Scientist: The target comes from a pyridoxamine 5'-phosphate oxidase N-terminal domain-containing protein. Its sequence is: MTLSPALSALADESFVSLTTFRRSGVGVSTPVWISRDGTELIVTTPRKSGKVKRLRNDPRVTLVPCDRRGRVKEGAAVVEGSARIVSDEETVERLGKVFARKYRLEYRVFLFIEGIVTRGDRTRVMLRISDR

The starting binder is an antibody Fv: VH: EVQLVQSGAEVKKPGSSVKVSCKASGYTDTDAAISWVRQAPGQGLEWMGEINLDDGKTYYAQKFQGRVTITADESTSTAYMELSSLRSEDTAVYYCARSNFDPYDYFDYWGQGTLVTVSS VL: NFMLTQPHSVSESPGKTVTISCTRSSGIIGGKDLQWYQQRPGSAPTTVIYRGNKRPSGVPDRFSGSIDSSSNSASLTISGLKTEDEADYYCQSVDTSLIGLVFGGGTKLTVL

Predicted complex (target, then binder):
Amino acid sequence: MTLSPALSALADESFVSLTTFRRSGVGVSTPVWISRDGTELIVTTPRKSGKVKRLRNDPRVTLVPCDRRGRVKEGAAVVEGSARIVSDEETVERLGKVFARKYRLEYRVFLFIEGIVTRGDRTRVMLRISDR
Amino acid sequence: EVQLVQSGAEVKKPGSSVKVSCKASGYTDTDAAISWVRQAPGQGLEWMGEINLDDGKTYYAQKFQGRVTITADESTSTAYMELSSLRSEDTAVYYCARSNFDPYDYFDYWGQGTLVTVSS
Amino acid sequence: NFMLTQPHSVSESPGKTVTISCTRSSGIIGGKDLQWYQQRPGSAPTTVIYRGNKRPSGVPDRFSGSIDSSSNSASLTISGLKTEDEADYYCQSVDTSLIGLVFGGGTKLTVL
Repeated sequence: MTLSPALSALADESFVSLTTFRRSGVGVSTPVWISRDGTELIVTTPRKSGKVKRLRNDPRVTLVPCDRRGRVKEGAAVVEGSARIVSDEETVERLGKVFARKYRLEYRVFLFIEGIVTRGDRTRVMLRISDR
Repeated sequence: EVQLVQSGAEVKKPGSSVKVSCKASGYTDTDAAISWVRQAPGQGLEWMGEINLDDGKTYYAQKFQGRVTITADESTSTAYMELSSLRSEDTAVYYCARSNFDPYDYFDYWGQGTLVTVSS
Repeated sequence: NFMLTQPHSVSESPGKTVTISCTRSSGIIGGKDLQWYQQRPGSAPTTVIYRGNKRPSGVPDRFSGSIDSSSNSASLTISGLKTEDEADYYCQSVDTSLIGLVFGGGTKLTVL
């Protein structure tokens, strides 16, 4: 299987604005690094993030290209998708290397900062994003 | 066995540019990155920037932004650093160094260094 | 503004133990992206410690590293000092305010 045309276009972006939804239907958007693994897009996020909570209730997402601060380019197309949470340690480690390969020094700086903030055990999970 | 071989010493006038090459020989990994680090006489090491060999992505230290250009030719496994608008304080030994892939967190090979002298 | 501060010089006798400090002037050192490089006169640097406490292949186990979050510092410890250990030593970490790398000012180790 191949990544859909709409999702494939996002694979070359650095950041996308990922929207997840509250039970109320209200969307919450955050900028995230985007990468690709096979036929799906992947996102890394802390296990205890709001994104993870919302996705356990509602797997719908929207994605739109953005900059590091979440600012969306005029005319950027909004892409719809579905996200599932992956927390298996071996898979999370492997997908982490995919991010390291794409983001290089930025990822190294990110992990340094995260090592300070997340002193406890935890733990990032991955979101795998496919068509709805 | 990886070796990084740099171009020879150069003497330059203020206001000119210099382009130093760094050729990787032996085993070369296209996932590697090449950093440039300089050392003024009697001084410490100073990171200038780096380039990823596979996709050409670059990073520059703020101090050198606008004056340094780092490029690479993947087919010849050679990285280049060009520093423009040279001043006397740019007199230094310029090293290239390869970043270890996975983890991407230290320099596993260094070039021999290239002395660039800037004088009138 | 971010700096890694090292003592300018340290000295110690052969067979003894020396510790070289590296202190982060701002921000927190708690992450483990901290490297140590050895540079002998006239030579390019070589790595002796990475990720705070790991040794590349071929580096003797008398070289060790640690990070102390409470003092916001890292240390390189060399035990069983040999005259060949006489060199300049640099710590290096990431610059969290910009996407980049930063070296400490260097420490000259003299083995007397």

Which site are we looking at?

Colleague: A mostly helical stretch from Glu93 to Arg122. Target residues have no prefix, while H: and L: mark the binder's heavy and light chains, each numbered sequentially. Every structure and outcome here is a model's prediction, not a laboratory measurement.

Scientist: The start is our baseline, and it has no reliable pose to read contacts from. Would L:I99Q, in CDR-L3, make the binder better?

Colleague: Probably not; it looks worse. The swap makes a hydrophobic side chain polar, but this pose is also uncertain, so contacts cannot explain the drop.

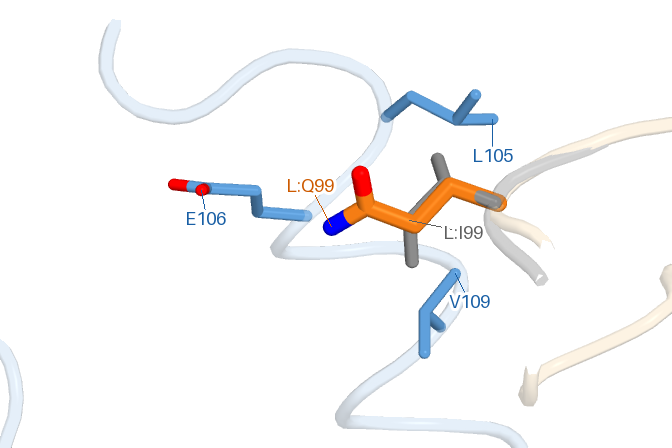
L:I99Q with target Leu105, Glu106 and Val109, the old binder laid onto the new pose, with the old side chain gray, the new orange and target residues blue. These views use one predicted model apiece and draw its polar contacts as dashes; the text follows the consensus of the predictions, so the two can differ.

Scientist: L:D33E lengthens an acid in CDR-L1 whose partners are unknown. Does this variant outperform the baseline?

Colleague: No, it is predicted to underperform. The charge is unchanged, so length may matter, though there is still no dependable pose.

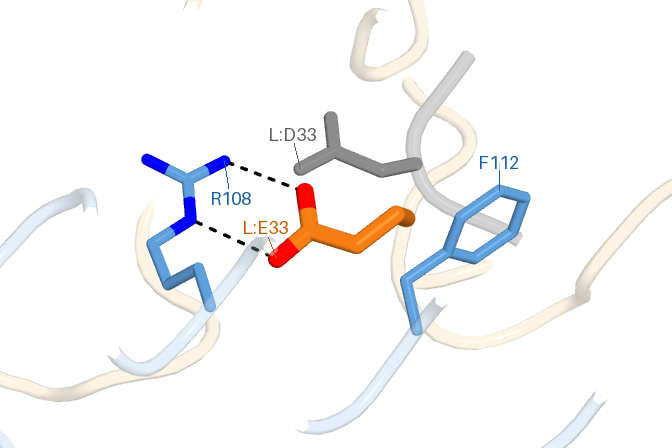
L:D33E with target Arg108 and Phe112.

Scientist: Could H:L53P in CDR-H2 plus L:I28S in CDR-L1, again without known contacts, give a tighter hold?

Colleague: Yes, a far tighter predicted hold, and this becomes the baseline. A pose emerges with L:Ser28 against Ile116, while H:Pro53 has no consistent partner. Proline may stiffen its loop, or the smaller serine may fit better; neither can be credited alone.

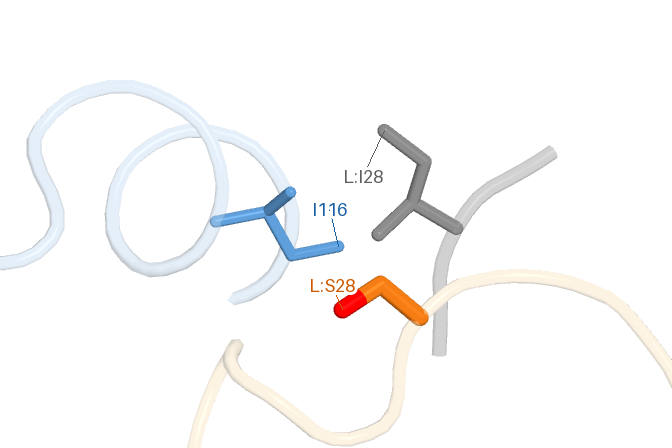
L:I28S with target Ile116.

Scientist: L:Gly100 in CDR-L3 only grazes Leu105. Would L:G100M improve the binder?

Colleague: Probably, yes, and it is carried forward. Methionine still just brushes Leu105. Elsewhere, H:Pro103 gains contact with Ala100 and Tyr107, and H:Asp105 goes from packing against Arg108 to a salt bridge with it, while L:Arg24 and L:Val94 leave Phe112. Replacing a flexible glycine may help indirectly, by changing how the loops sit.

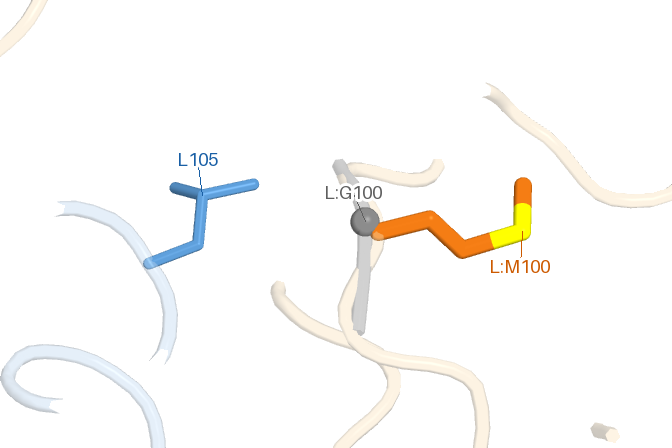
L:G100M with target Leu105.

Scientist: H:Asn100 in CDR-H3 makes marginal contact with Arg104. Does H:N100Q outperform the baseline?

Colleague: No, it is predicted to underperform badly. Glutamine finds no lasting contact. H:Glu50 loses its salt bridge to Arg104, which pairs with H:Asp54 and H:Asp55 instead, and Arg101 loses its bonds to H:Asn52 and H:Asp54. One extra methylene seems enough to rearrange this polar network.

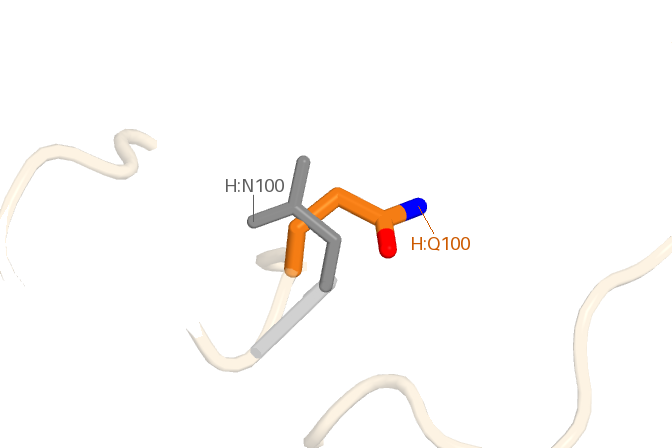
H:N100Q, with no target residue close enough to draw.

Scientist: In CDR-H3, H:Phe101 rests against Arg101 and Arg104. H:Asp105 forms salt bridges with Arg104 and Arg108, plus a backbone hydrogen bond to Arg108. Could H:F101Y with H:D105F tighten the hold?

Colleague: No, the modelled hold is far looser. H:Tyr101 keeps only Arg101, H:Phe105 merely leans on Arg108, and the H:Glu50 bridge to Arg104 disappears. Removing an acid between two arginines is a plausible cost, but this pair cannot separate the swaps.

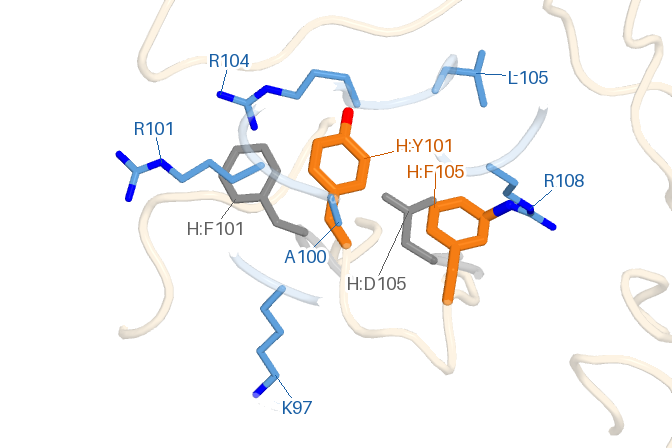
H:F101Y and H:D105F with target Lys97, Ala100, Arg101, Arg104, Leu105 and Arg108.

Scientist: H:Ala33 in CDR-H1 just reaches Arg104. Would H:A33W make the binder better?

Colleague: Probably not; it looks far worse, and the binder can no longer be placed reliably. Tryptophan may be too large for the space beside Arg104.

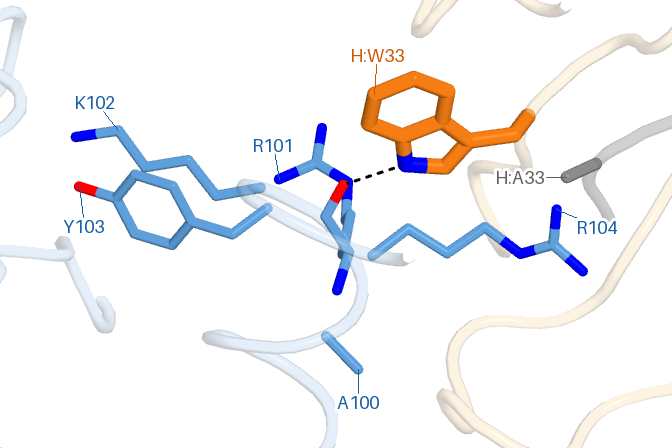
H:A33W with target Ala100, Arg101, Lys102, Tyr103 and Arg104.

Scientist: Take H:F101Y alone, changing the ring that lies against Arg101 and Arg104. Does that variant beat the baseline?

Colleague: No, it is expected to underperform. Tyrosine keeps both contacts, but H:Pro103 loses Ala100, Tyr107 and Leu111, so the added hydroxyl may displace the loop. The double swap fares worse still, suggesting that H:D105F adds its own penalty.

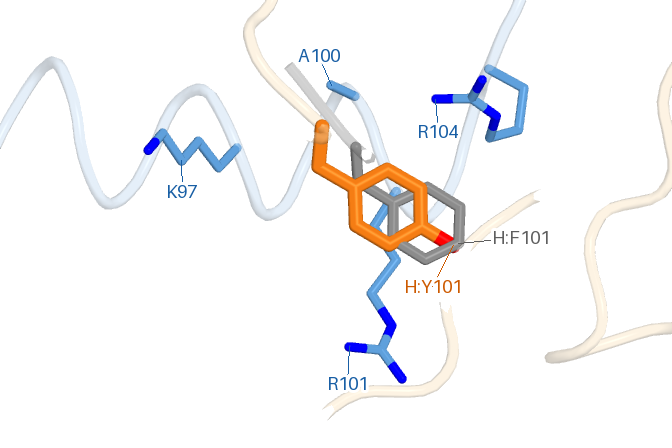
H:F101Y with target Lys97, Ala100, Arg101 and Arg104.

Scientist: H:Asp29 in CDR-H1 has no regular partner on the target. Could H:D29F give a tighter hold?

Colleague: Yes, the computed hold is tighter, making this the baseline. Phenylalanine has no regular partner either, but H:Tyr104 gains a hydrogen bond to Arg122. The benefit may come through loop shape; direct contacts don't explain it.

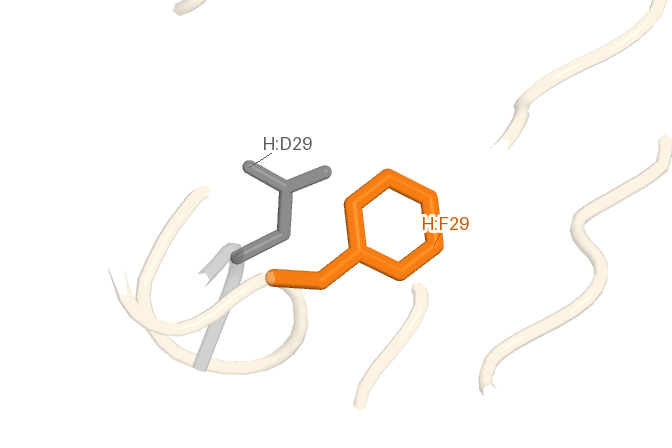
H:D29F, with no target residue near enough to show.

Scientist: H:Pro103 in CDR-H3 nestles against Ala100, Tyr107 and Leu111. Would H:P103L be an improvement?

Colleague: Probably not; it looks much worse. Leucine meets Lys97 instead, H:Tyr104 shifts onto Ala100 and Arg101, and Arg104 loses its contacts with H:Glu50 and H:Tyr59. Proline's compact, rigid ring probably maintains a loop shape that leucine cannot.

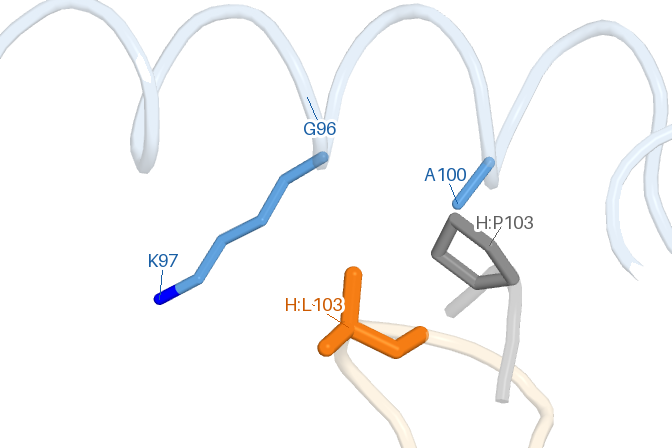
H:P103L with target Gly96, Lys97 and Ala100, the old binder laid onto the new pose.

Scientist: H:Thr30 in CDR-H1 hydrogen-bonds to Arg101 through its backbone. L:Asp33 lies against Arg108 and Phe112 and forms a salt bridge with that arginine. Does H:T30E with L:D33Q outperform the baseline?

Colleague: No, it falls far short in the predictions. H:Glu30 keeps the backbone bond. L:Gln33 keeps the packing and hydrogen-bonds to Arg108's side chain and backbone, but the salt bridge is gone, as is L:Val94's contact with Arg108. Neutral hydrogen bonds may be a poor substitute for charge pairing here, although H:T30E could also contribute.

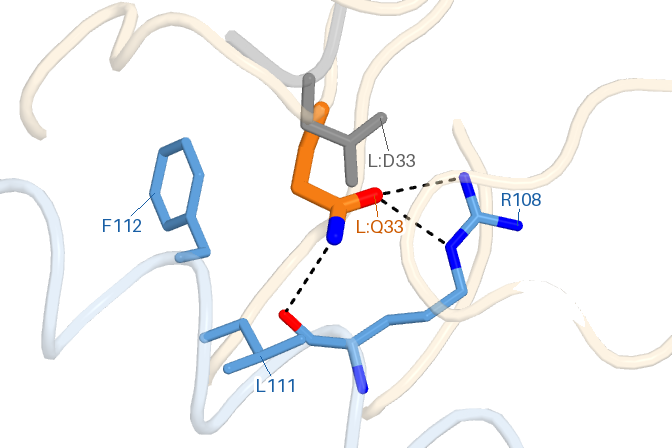
L:D33Q with target Arg108, Leu111 and Phe112.

Scientist: L:Ser28 sits against Ile116, and L:Asp95 in CDR-L3 skims Val109. Could L:S28Y with L:D95M strengthen the hold?

Colleague: No, a much looser hold is predicted. Both new residues keep those contacts, but H:Asn52 comes off Arg104, L:Val94 comes off Arg108, and H:Tyr59 loses its bond to the Tyr103 backbone. Extra bulk may shift the binder, though which swap is responsible is unclear.

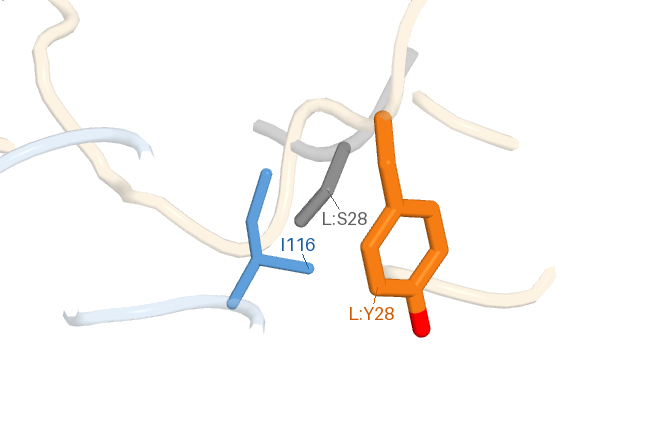
L:S28Y with target Ile116.

Scientist: H:Glu50 in CDR-H2 forms a salt bridge with Arg104. Would H:E50W make the binder better?

Colleague: Probably not; it looks far worse, with no trustworthy pose. Tryptophan removes the charge and adds bulk, either of which could dislodge Arg104.

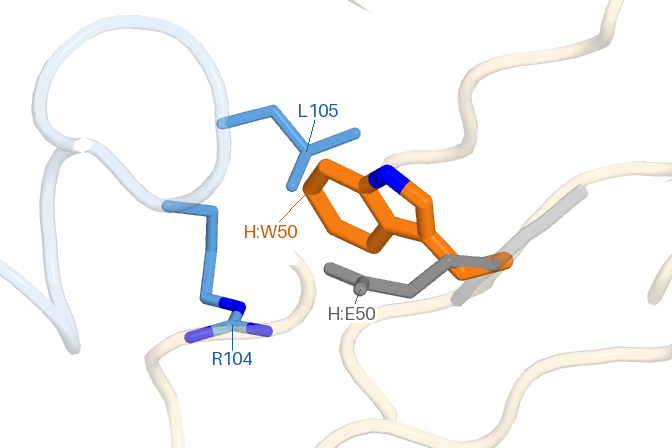
H:E50W with target Arg104 and Leu105, the variant laid onto the earlier design's pose.

Scientist: H:E50D shortens that same partner of Arg104, and L:Q35W enlarges a CDR-L1 residue that lightly touches Arg108. Does this variant outperform the baseline?

Colleague: No, its predicted binding is far poorer. H:Asp50 keeps the salt bridge and L:Trp35 settles against Arg108, but H:Tyr59 loses hydrogen bonds to Glu106 and the Leu105 backbone, and H:Tyr104 loses its bond to Arg122. Either the shorter acid or the larger ring may pull the interface out of alignment.

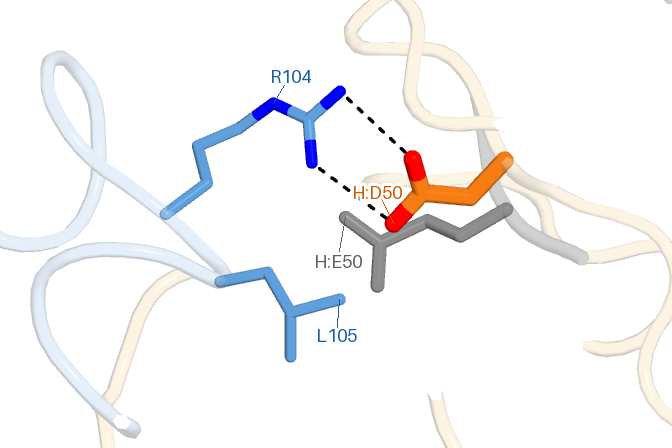
H:E50D with target Arg104 and Leu105.

Scientist: Which design comes out best overall?

Colleague: The one carrying H:D29F, H:L53P, L:I28S and L:G100M. It is predicted to be far better than the start, with moderate confidence in its interface. Its sequence is: VH: EVQLVQSGAEVKKPGSSVKVSCKASGYTFTDAAISWVRQAPGQGLEWMGEINPDDGKTYYAQKFQGRVTITADESTSTAYMELSSLRSEDTAVYYCARSNFDPYDYFDYWGQGTLVTVSS VL: NFMLTQPHSVSESPGKTVTISCTRSSGSIGGKDLQWYQQRPGSAPTTVIYRGNKRPSGVPDRFSGSIDSSSNSASLTISGLKTEDEADYYCQSVDTSLIMLVFGGGTKLTVL

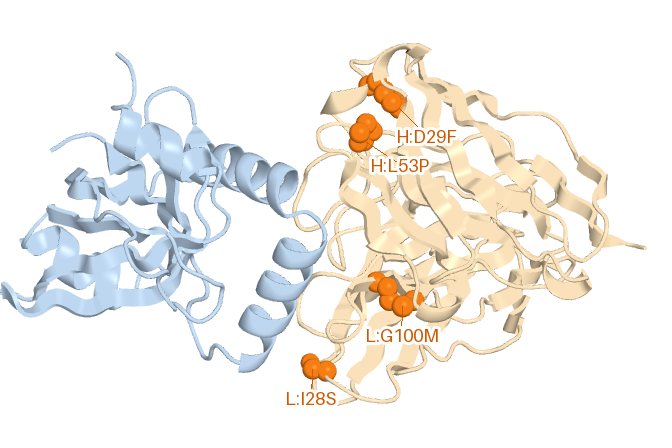
The whole final complex, with the target pale blue, the binder pale orange and side chains that differ from the start as orange spheres.

Scientist: So what does this target want from a binder?

Colleague: The predictions favor acids facing its arginines: H:Asp31 and H:Asp54 for Arg101, H:Glu50 for Arg104, and L:Asp33 for Arg108. Reach seems to count too, since glutamate in place of L:Asp33 does worse.

They also favor close packing around those charges. H:Phe101 lies against Arg101 and Arg104, while H:Pro103 fits Ala100, Tyr107 and Leu111. H:Trp47 and L:Ile99 cover Leu105, and the modest side chains of L:Val94, L:Thr96 and L:Ser28 follow the hydrophobic face formed by Val109, Phe112, Ile113 and Ile116. H:Tyr59 and H:Tyr104 supply both packing and hydrogen bonds. H:Phe29 and L:Met100 appear to help indirectly, and H:Pro53 is supported only together with L:Ser28.

The predictions argue against tryptophan beside Arg104, and against changing H:Asn100, H:Phe101 or H:Pro103, where even small additions seem to upset CDR-H3. Variants that remove an arginine's acidic partner all fare poorly, although each also adds bulk or a second swap.